Q: The target is PadR, a PadR family transcriptional regulator from Sphingobacteriaceae: MEELLKNWQVQINKGFYPYIILKSLISRKQYGYSLIVSINDQMGLNVSEGTIYPILIRLNEIGLINSEWVERKSGIPRKYYELSENGMKTIEHMEFLIEGYVKQMKQIS

The starting binder is a nanobody: QVQLQESGGGLVQAGGSLRLSCAASGSTSGIVNMGWYRQAPGKQREFVAISDFADTAIAGSVKGRFTISRDNAKNTVYLQMNSLEPEDTAVYYCNVERRGEDYWGQGTQVTVSA

Here is the predicted structure of the unmutated complex.
Amino acid sequence: MEELLKNWQVQINKGFYPYIILKSLISRKQYGYSLIVSINDQMGLNVSEGTIYPILIRLNEIGLINSEWVERKSGIPRKYYELSENGMKTIEHMEFLIEGYVKQMKQIS
Amino acid sequence: QVQLQESGGGLVQAGGSLRLSCAASGSTSGIVNMGWYRQAPGKQREFVAISDFADTAIAGSVKGRFTISRDNAKNTVYLQMNSLEPEDTAVYYCNVERRGEDYWGQGTQVTVSA
Repeated sequence: MEELLKNWQVQINKGFYPYIILKSLISRKQYGYSLIVSINDQMGLNVSEGTIYPILIRLNEIGLINSEWVERKSGIPRKYYELSENGMKTIEHMEFLIEGYVKQMKQIS
Repeated sequence: QVQLQESGGGLVQAGGSLRLSCAASGSTSGIVNMGWYRQAPGKQREFVAISDFADTAIAGSVKGRFTISRDNAKNTVYLQMNSLEPEDTAVYYCNVERRGEDYWGQGTQVTVSA
């Protein structure tokens, strides 16, 4: 039972990472490492760059987030990500889907 | 700790080409950004090029002449320098960013003679 629930939660998280990333960008732009730290702190997770960066790349490719190389005072650029207008709309649709799924699953019992 | 080893610098005539390499070793998991900077005598270190997993940014002063690329399996970043000019003479430094921290190489001298 303990192993089943642990594995099940891993699969659930994989499906939610795009949503979690988009939600984490509502309040401010973030660079990739600060985003990972924020997700881990808020969700009690231990995700790595290898899990999050492929999703960031895909979200950027489909236009749900934007990215920009930003020069710091150190002179070293960082790539910052921010939510696009379509990303914001997508969050709303995702939340609708999530709420609907919970309602439908409860009807099974 | 990340260690960086640059190579490929040297003396070249104007119009020539050089390819710089920088291999990262040590604690390399979590390296996302790899880049090149240069410092000419009496000047501040300036940005040349940077790459992450998806794309690149290149300084306007070298756009069209320099190209950055990387081999992620080897944790190695390259700088292809074409149509070199005397103004490109500098010490070239490799930089990586790992989890919010910057790591620098020792630098490799590039000298472009007229």

Where do they meet?

A: With each chain numbered sequentially, not by an antibody scheme, the binder's CDR2 gathers around target Trp69 and Lys79 and reaches the target's helical Tyr53 and Ile57. Framework aromatics cover target loop residues Ile76 and Pro77, while CDR3 forms salt bridges with target Glu49 and Arg78. All structures and outcomes here are computed, not measured in an assay.

Q: Each variant mutates the running best, initially this nanobody. What do Ser51→Gly and Thr56→Val do?

A: Predicted affinity is higher, and this becomes the running best. Both CDR2 positions only graze target Trp69, before and after. Elsewhere, target Arg78 trades its bonds to binder Glu97 and Gly100 for a salt bridge with binder Asp102. The contacts don't clearly explain the gain.

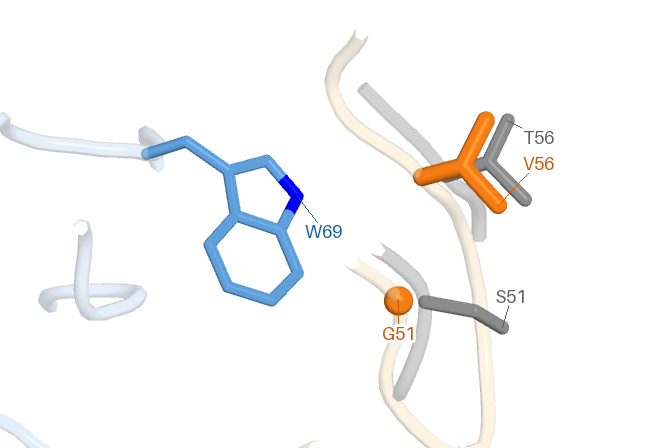
Ser51→Gly and Thr56→Val beside target Trp69, with old side chains gray, new ones orange and target residues blue. Each close-up shows one of several predicted models, with close polar atoms joined by dashes; the text counts only contacts that most of the models share.

Q: What about Ile50→Asn with Asp102→Trp?

A: That is a large predicted loss. In CDR2, Ile50 rests against target Trp69 and Pro77, which the polar asparagine hardly reaches. In CDR3, tryptophan keeps Asp102's contact with target Ile76 but forfeits its salt bridges to target Arg72 and Arg78. Either mutation could be responsible.

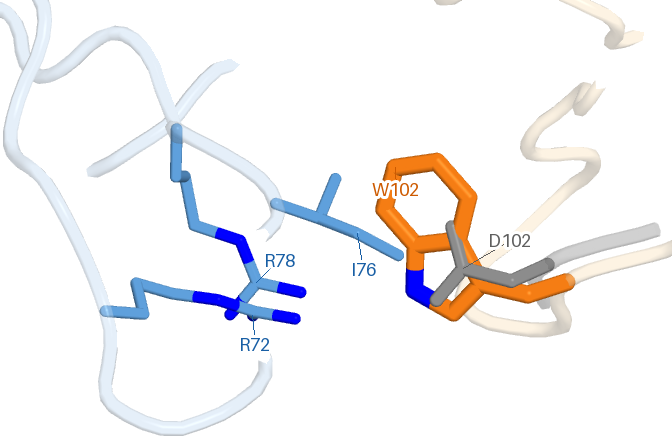
Asp102→Trp among target Arg72, Ile76 and Arg78.

Q: And Gly30→Lys with Ile50→Ser?

A: This variant is expected to be a much weaker binder. It has no reliable modelled pose, so its contacts are unknown. Gly30 in CDR1 only brushes target Glu49 in the running best, so I suspect the removal of Ile50's hydrophobic packing, though the lysine may contribute.

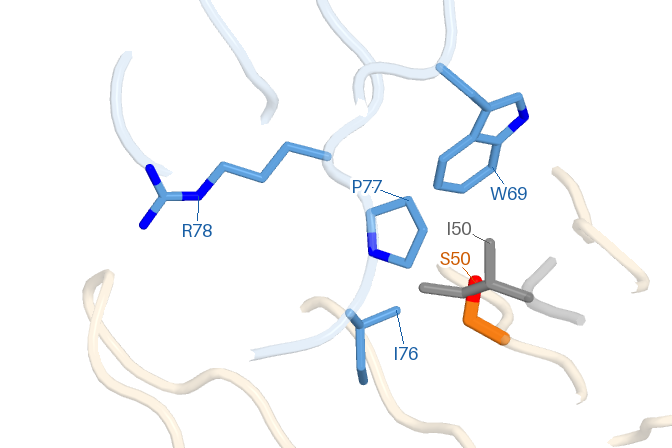
Ile50→Ser with target Trp69, Ile76, Pro77 and Arg78.

Q: How do Asp55→Ala and Asp102→Asn fare?

A: Predicted affinity is lower. Alanine gives up Asp55's hydrogen bond to target Trp69 and its salt bridge to target Lys79. Asparagine still lies against target Ile76 but lacks the charge to pair with the target's arginines. Removing acids from this basic surface probably accounts for the loss.

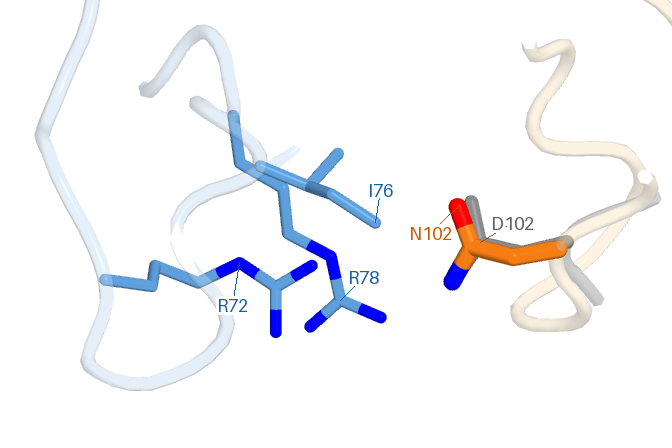
Asp102→Asn near target Arg72, Ile76 and Arg78.

Q: What happens with Gly51→Arg and Asp52→Asn?

A: Predicted affinity is far lower. Position 51 stays marginal to the interface, but neutral Asn52 loses the aspartate's salt bridge to target Lys79 and its close fit against that lysine and Trp69. Binder Asp55 also loses its hydrogen bond. The missing charge may matter, or the bulky arginine may disturb CDR2.

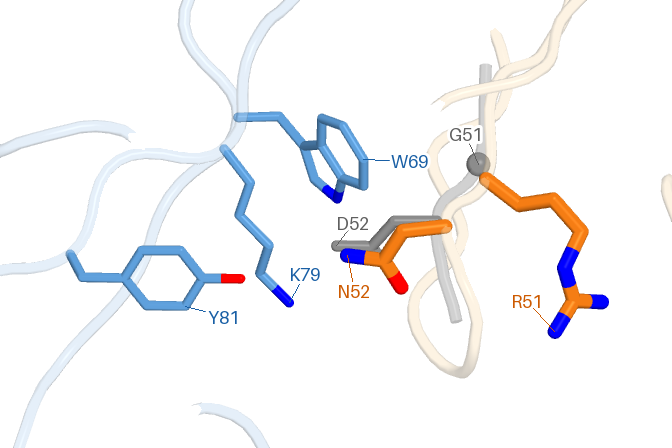
Asp52→Asn and Gly51→Arg with target Trp69, Lys79 and Tyr81.

Q: And Gly51→Ser together with Arg99→Met?

A: The pair brings a large predicted loss. Methionine in CDR3 preserves the contact with target Tyr33 but cannot replace arginine's salt bridge to target Glu49. The restored serine still only skims target Trp69, yet it undoes part of the earlier improving pair, so the blame can't be assigned to methionine alone.

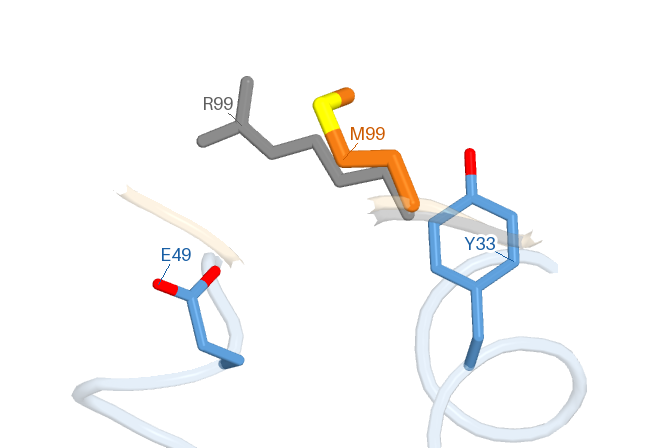
Arg99→Met beside target Tyr33 and Glu49.

Q: What comes of Val32→Leu with Asp52→Met?

A: A much weaker binder is expected, and the complex can't be modelled with confidence. In the running best, CDR1's Val32 nestles against target Glu49 and Tyr53, and Asp52 pairs with target Lys79. Leucine might crowd its spot, and methionine has no charge to offer the lysine.

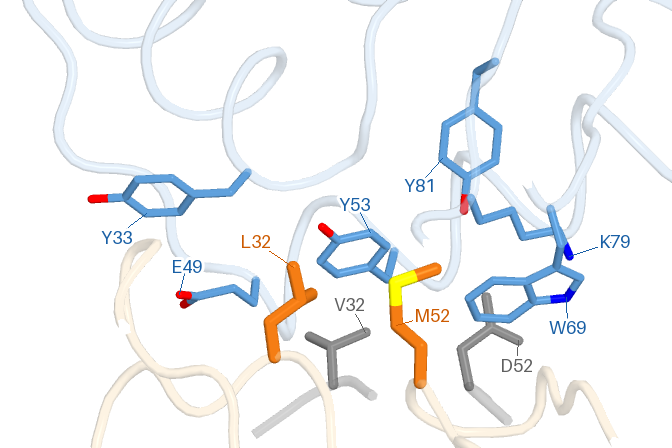
Asp52→Met and Val32→Leu with target Glu49, Tyr53, Trp69 and Lys79.

Q: How about Asp55→Glu and Asp102→Met?

A: They give a predicted loss. The longer glutamate retains the salt bridge to target Lys79 but drops the hydrogen bond to target Trp69. Methionine touches target Ile76 without pairing with Arg72 or Arg78. Binder Glu97 picks up a salt bridge to target Arg78, apparently too little to compensate.

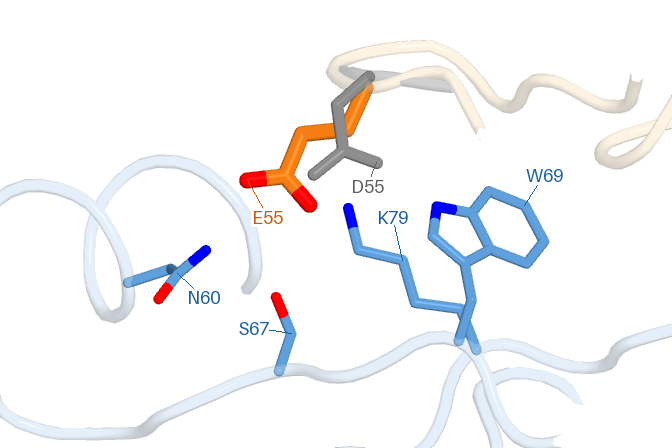
Asp55→Glu among target Asn60, Ser67, Trp69 and Lys79.

Q: What do Asp52→Tyr and Ala54→Pro do?

A: Predicted affinity falls sharply. Tyrosine makes broad contact, including a hydrogen bond to target Tyr81, but forms no salt bridge with target Lys79. Proline loses alanine's contact with target Ile57, and binder Phe53 comes away from target Tyr53. Added bulk and a constrained backbone may be shifting CDR2.

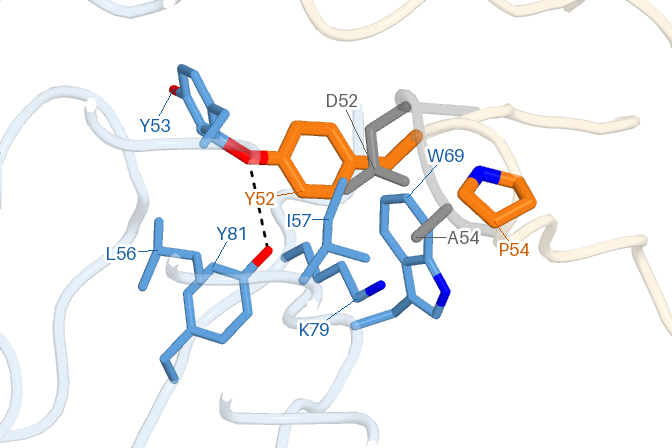
Asp52→Tyr and Ala54→Pro with target Tyr53, Ile57, Trp69, Lys79 and Tyr81.

Q: And Arg99→Asp with Gly100→Tyr?

A: The predicted loss is large, with no dependable pose to inspect. An acid replaces the arginine that pairs with target Glu49, which suggests repulsion. Gly100 only lightly touches target Tyr31 and Tyr33, and a ring there might not fit.

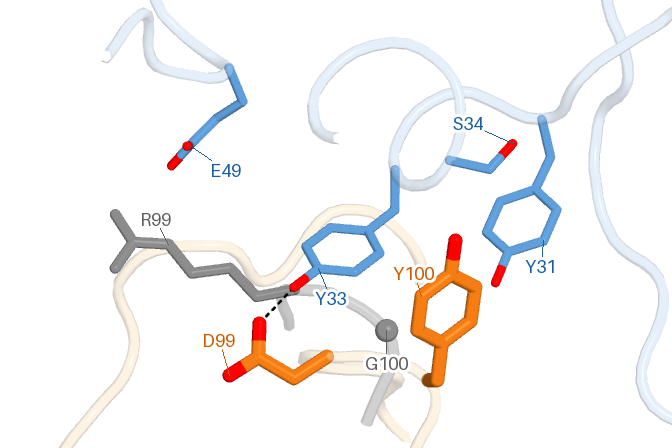
Gly100→Tyr and Arg99→Asp near target Tyr31, Tyr33 and Glu49.

Q: What about Asn33→Asp and Ala57→Leu?

A: This variant is expected to be a stronger binder and becomes the running best. Position 33 in CDR1 leans on target Trp69 as before, while leucine in CDR2 keeps alanine's Trp69 contact and extends to target Pro77. Extra hydrophobic burial could help, as could another acid near a basic surface, but neither is tested alone.

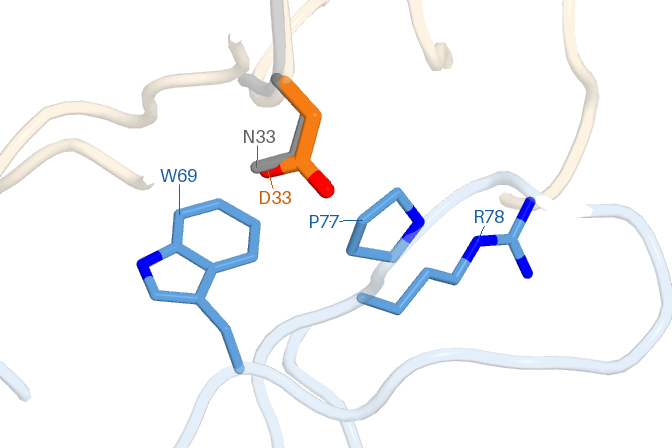
Asn33→Asp beside target Trp69, Pro77 and Arg78.

Q: From there, how do Asp55→Tyr and Asp102→Glu fare?

A: Predicted affinity is lower. Tyrosine lies against target Lys79 without the aspartate's salt bridge or hydrogen bond. Glutamate keeps the pairing with target Arg72 and bonds to the backbone of target Ile76, but loses target Arg78. That hints that length matters alongside charge.

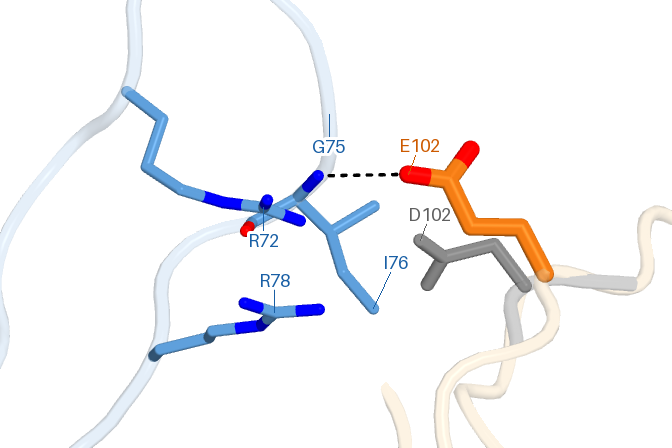
Asp102→Glu with target Arg72, Gly75, Ile76 and Arg78.

Q: And Gly30→Ser with Asp33→Glu?

A: A weaker binder is expected. Serine adds a hydrogen bond to target Glu49, and glutamate adds a salt bridge to target Arg78 and a hydrogen bond to the backbone of target Lys79. These added contacts don't explain the result.

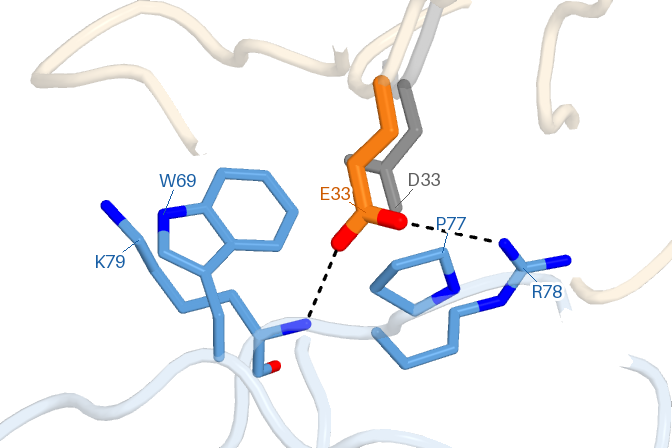
Asp33→Glu among target Trp69, Pro77, Arg78 and Lys79.

Q: What follows from Val32→Ile and Asp52→Glu?

A: Predicted affinity is much lower. Isoleucine meets the same target residues as valine. Glutamate still contacts target Trp69 and Lys79, but hydrogen-bonds to target Tyr81 and no longer forms the salt bridge. Its extra carbon may misplace the charge, although a cost from isoleucine can't be excluded.

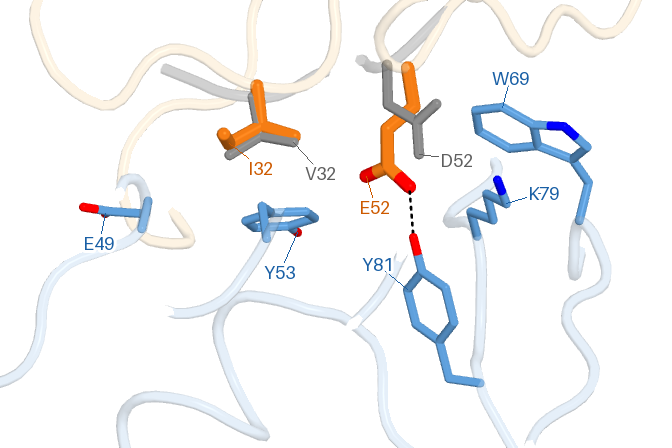
Asp52→Glu and Val32→Ile with target Glu49, Tyr53, Trp69, Lys79 and Tyr81.

Q: How about Asp52→Ser with Phe53→Ser?

A: That gives a large predicted loss. Ser52 has no lasting contact with the target, and Ser53 gives up the aromatic packing against target Tyr53, merely brushing target Ile57. Both side chains seem too small to fill the vacated space.

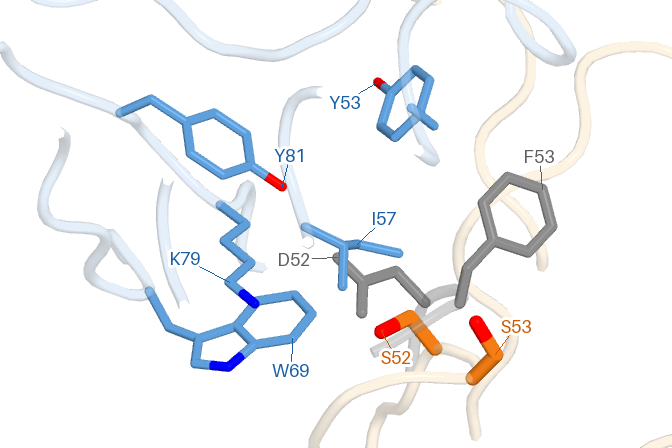
Asp52→Ser and Phe53→Ser near target Tyr53, Ile57, Trp69 and Lys79.

Q: And Phe53→Tyr with Ala54→Met?

A: Predicted affinity is about the same, so the running best stays. The binder's new tyrosine still sits against target Tyr53. Methionine reaches beyond target Ile57 to Leu56, Asn60 and Tyr81, while binder Asp52 loses its packing against target Lys79. These effects may cancel.

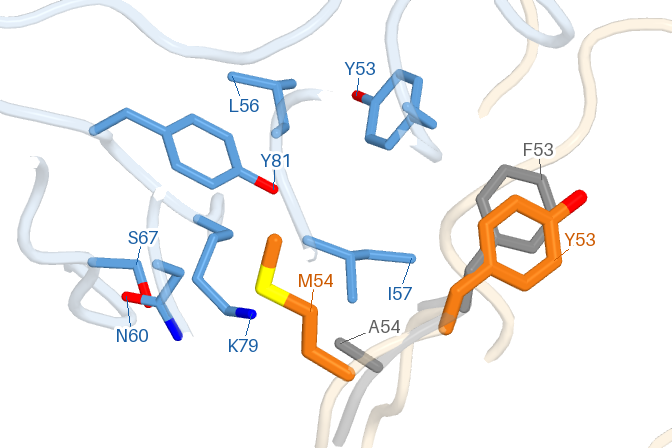
Ala54→Met and Phe53→Tyr with target Tyr53, Leu56, Ile57, Asn60 and Tyr81.

Q: Which design is best overall?

A: The one carrying Asn33→Asp, Ser51→Gly, Thr56→Val and Ala57→Leu, which has a confidently modelled interface and higher predicted affinity than the start: QVQLQESGGGLVQAGGSLRLSCAASGSTSGIVDMGWYRQAPGKQREFVAIGDFADVLIAGSVKGRFTISRDNAKNTVYLQMNSLEPEDTAVYYCNVERRGEDYWGQGTQVTVSA

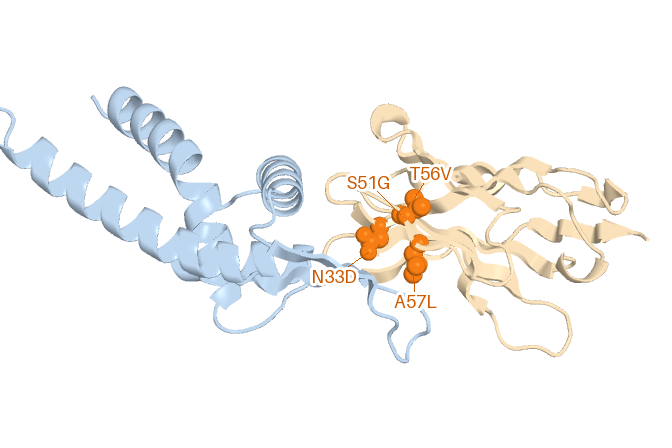
The final complex, with the target pale blue, the binder pale orange and side chains that differ from the start as orange spheres.

Q: What does this target want from a binder?

A: The predictions favor short acids facing its basic residues: binder Asp52 and Asp55 at target Lys79, and binder Asp102 at target Arg72 and Arg78. Binder Arg99 supplies the opposite charge for target Glu49.

They also favor close packing. Binder Ile50 and Leu57 cover target Trp69 and Pro77, with binder Asp33 also against the tryptophan, and framework Tyr37, Phe47 and Trp104 line the target's loop. Binder Val32 and an aromatic at position 53 meet target Tyr53.

Because the mutations come in pairs, individual roles remain inferences. Still, every variant replacing binder Ile50, Asp52 or Arg99 shows a large predicted loss. The predictions argue against making position 50 polar, removing the paired charges, or lengthening the interface aspartates to glutamate, even when new contacts appear.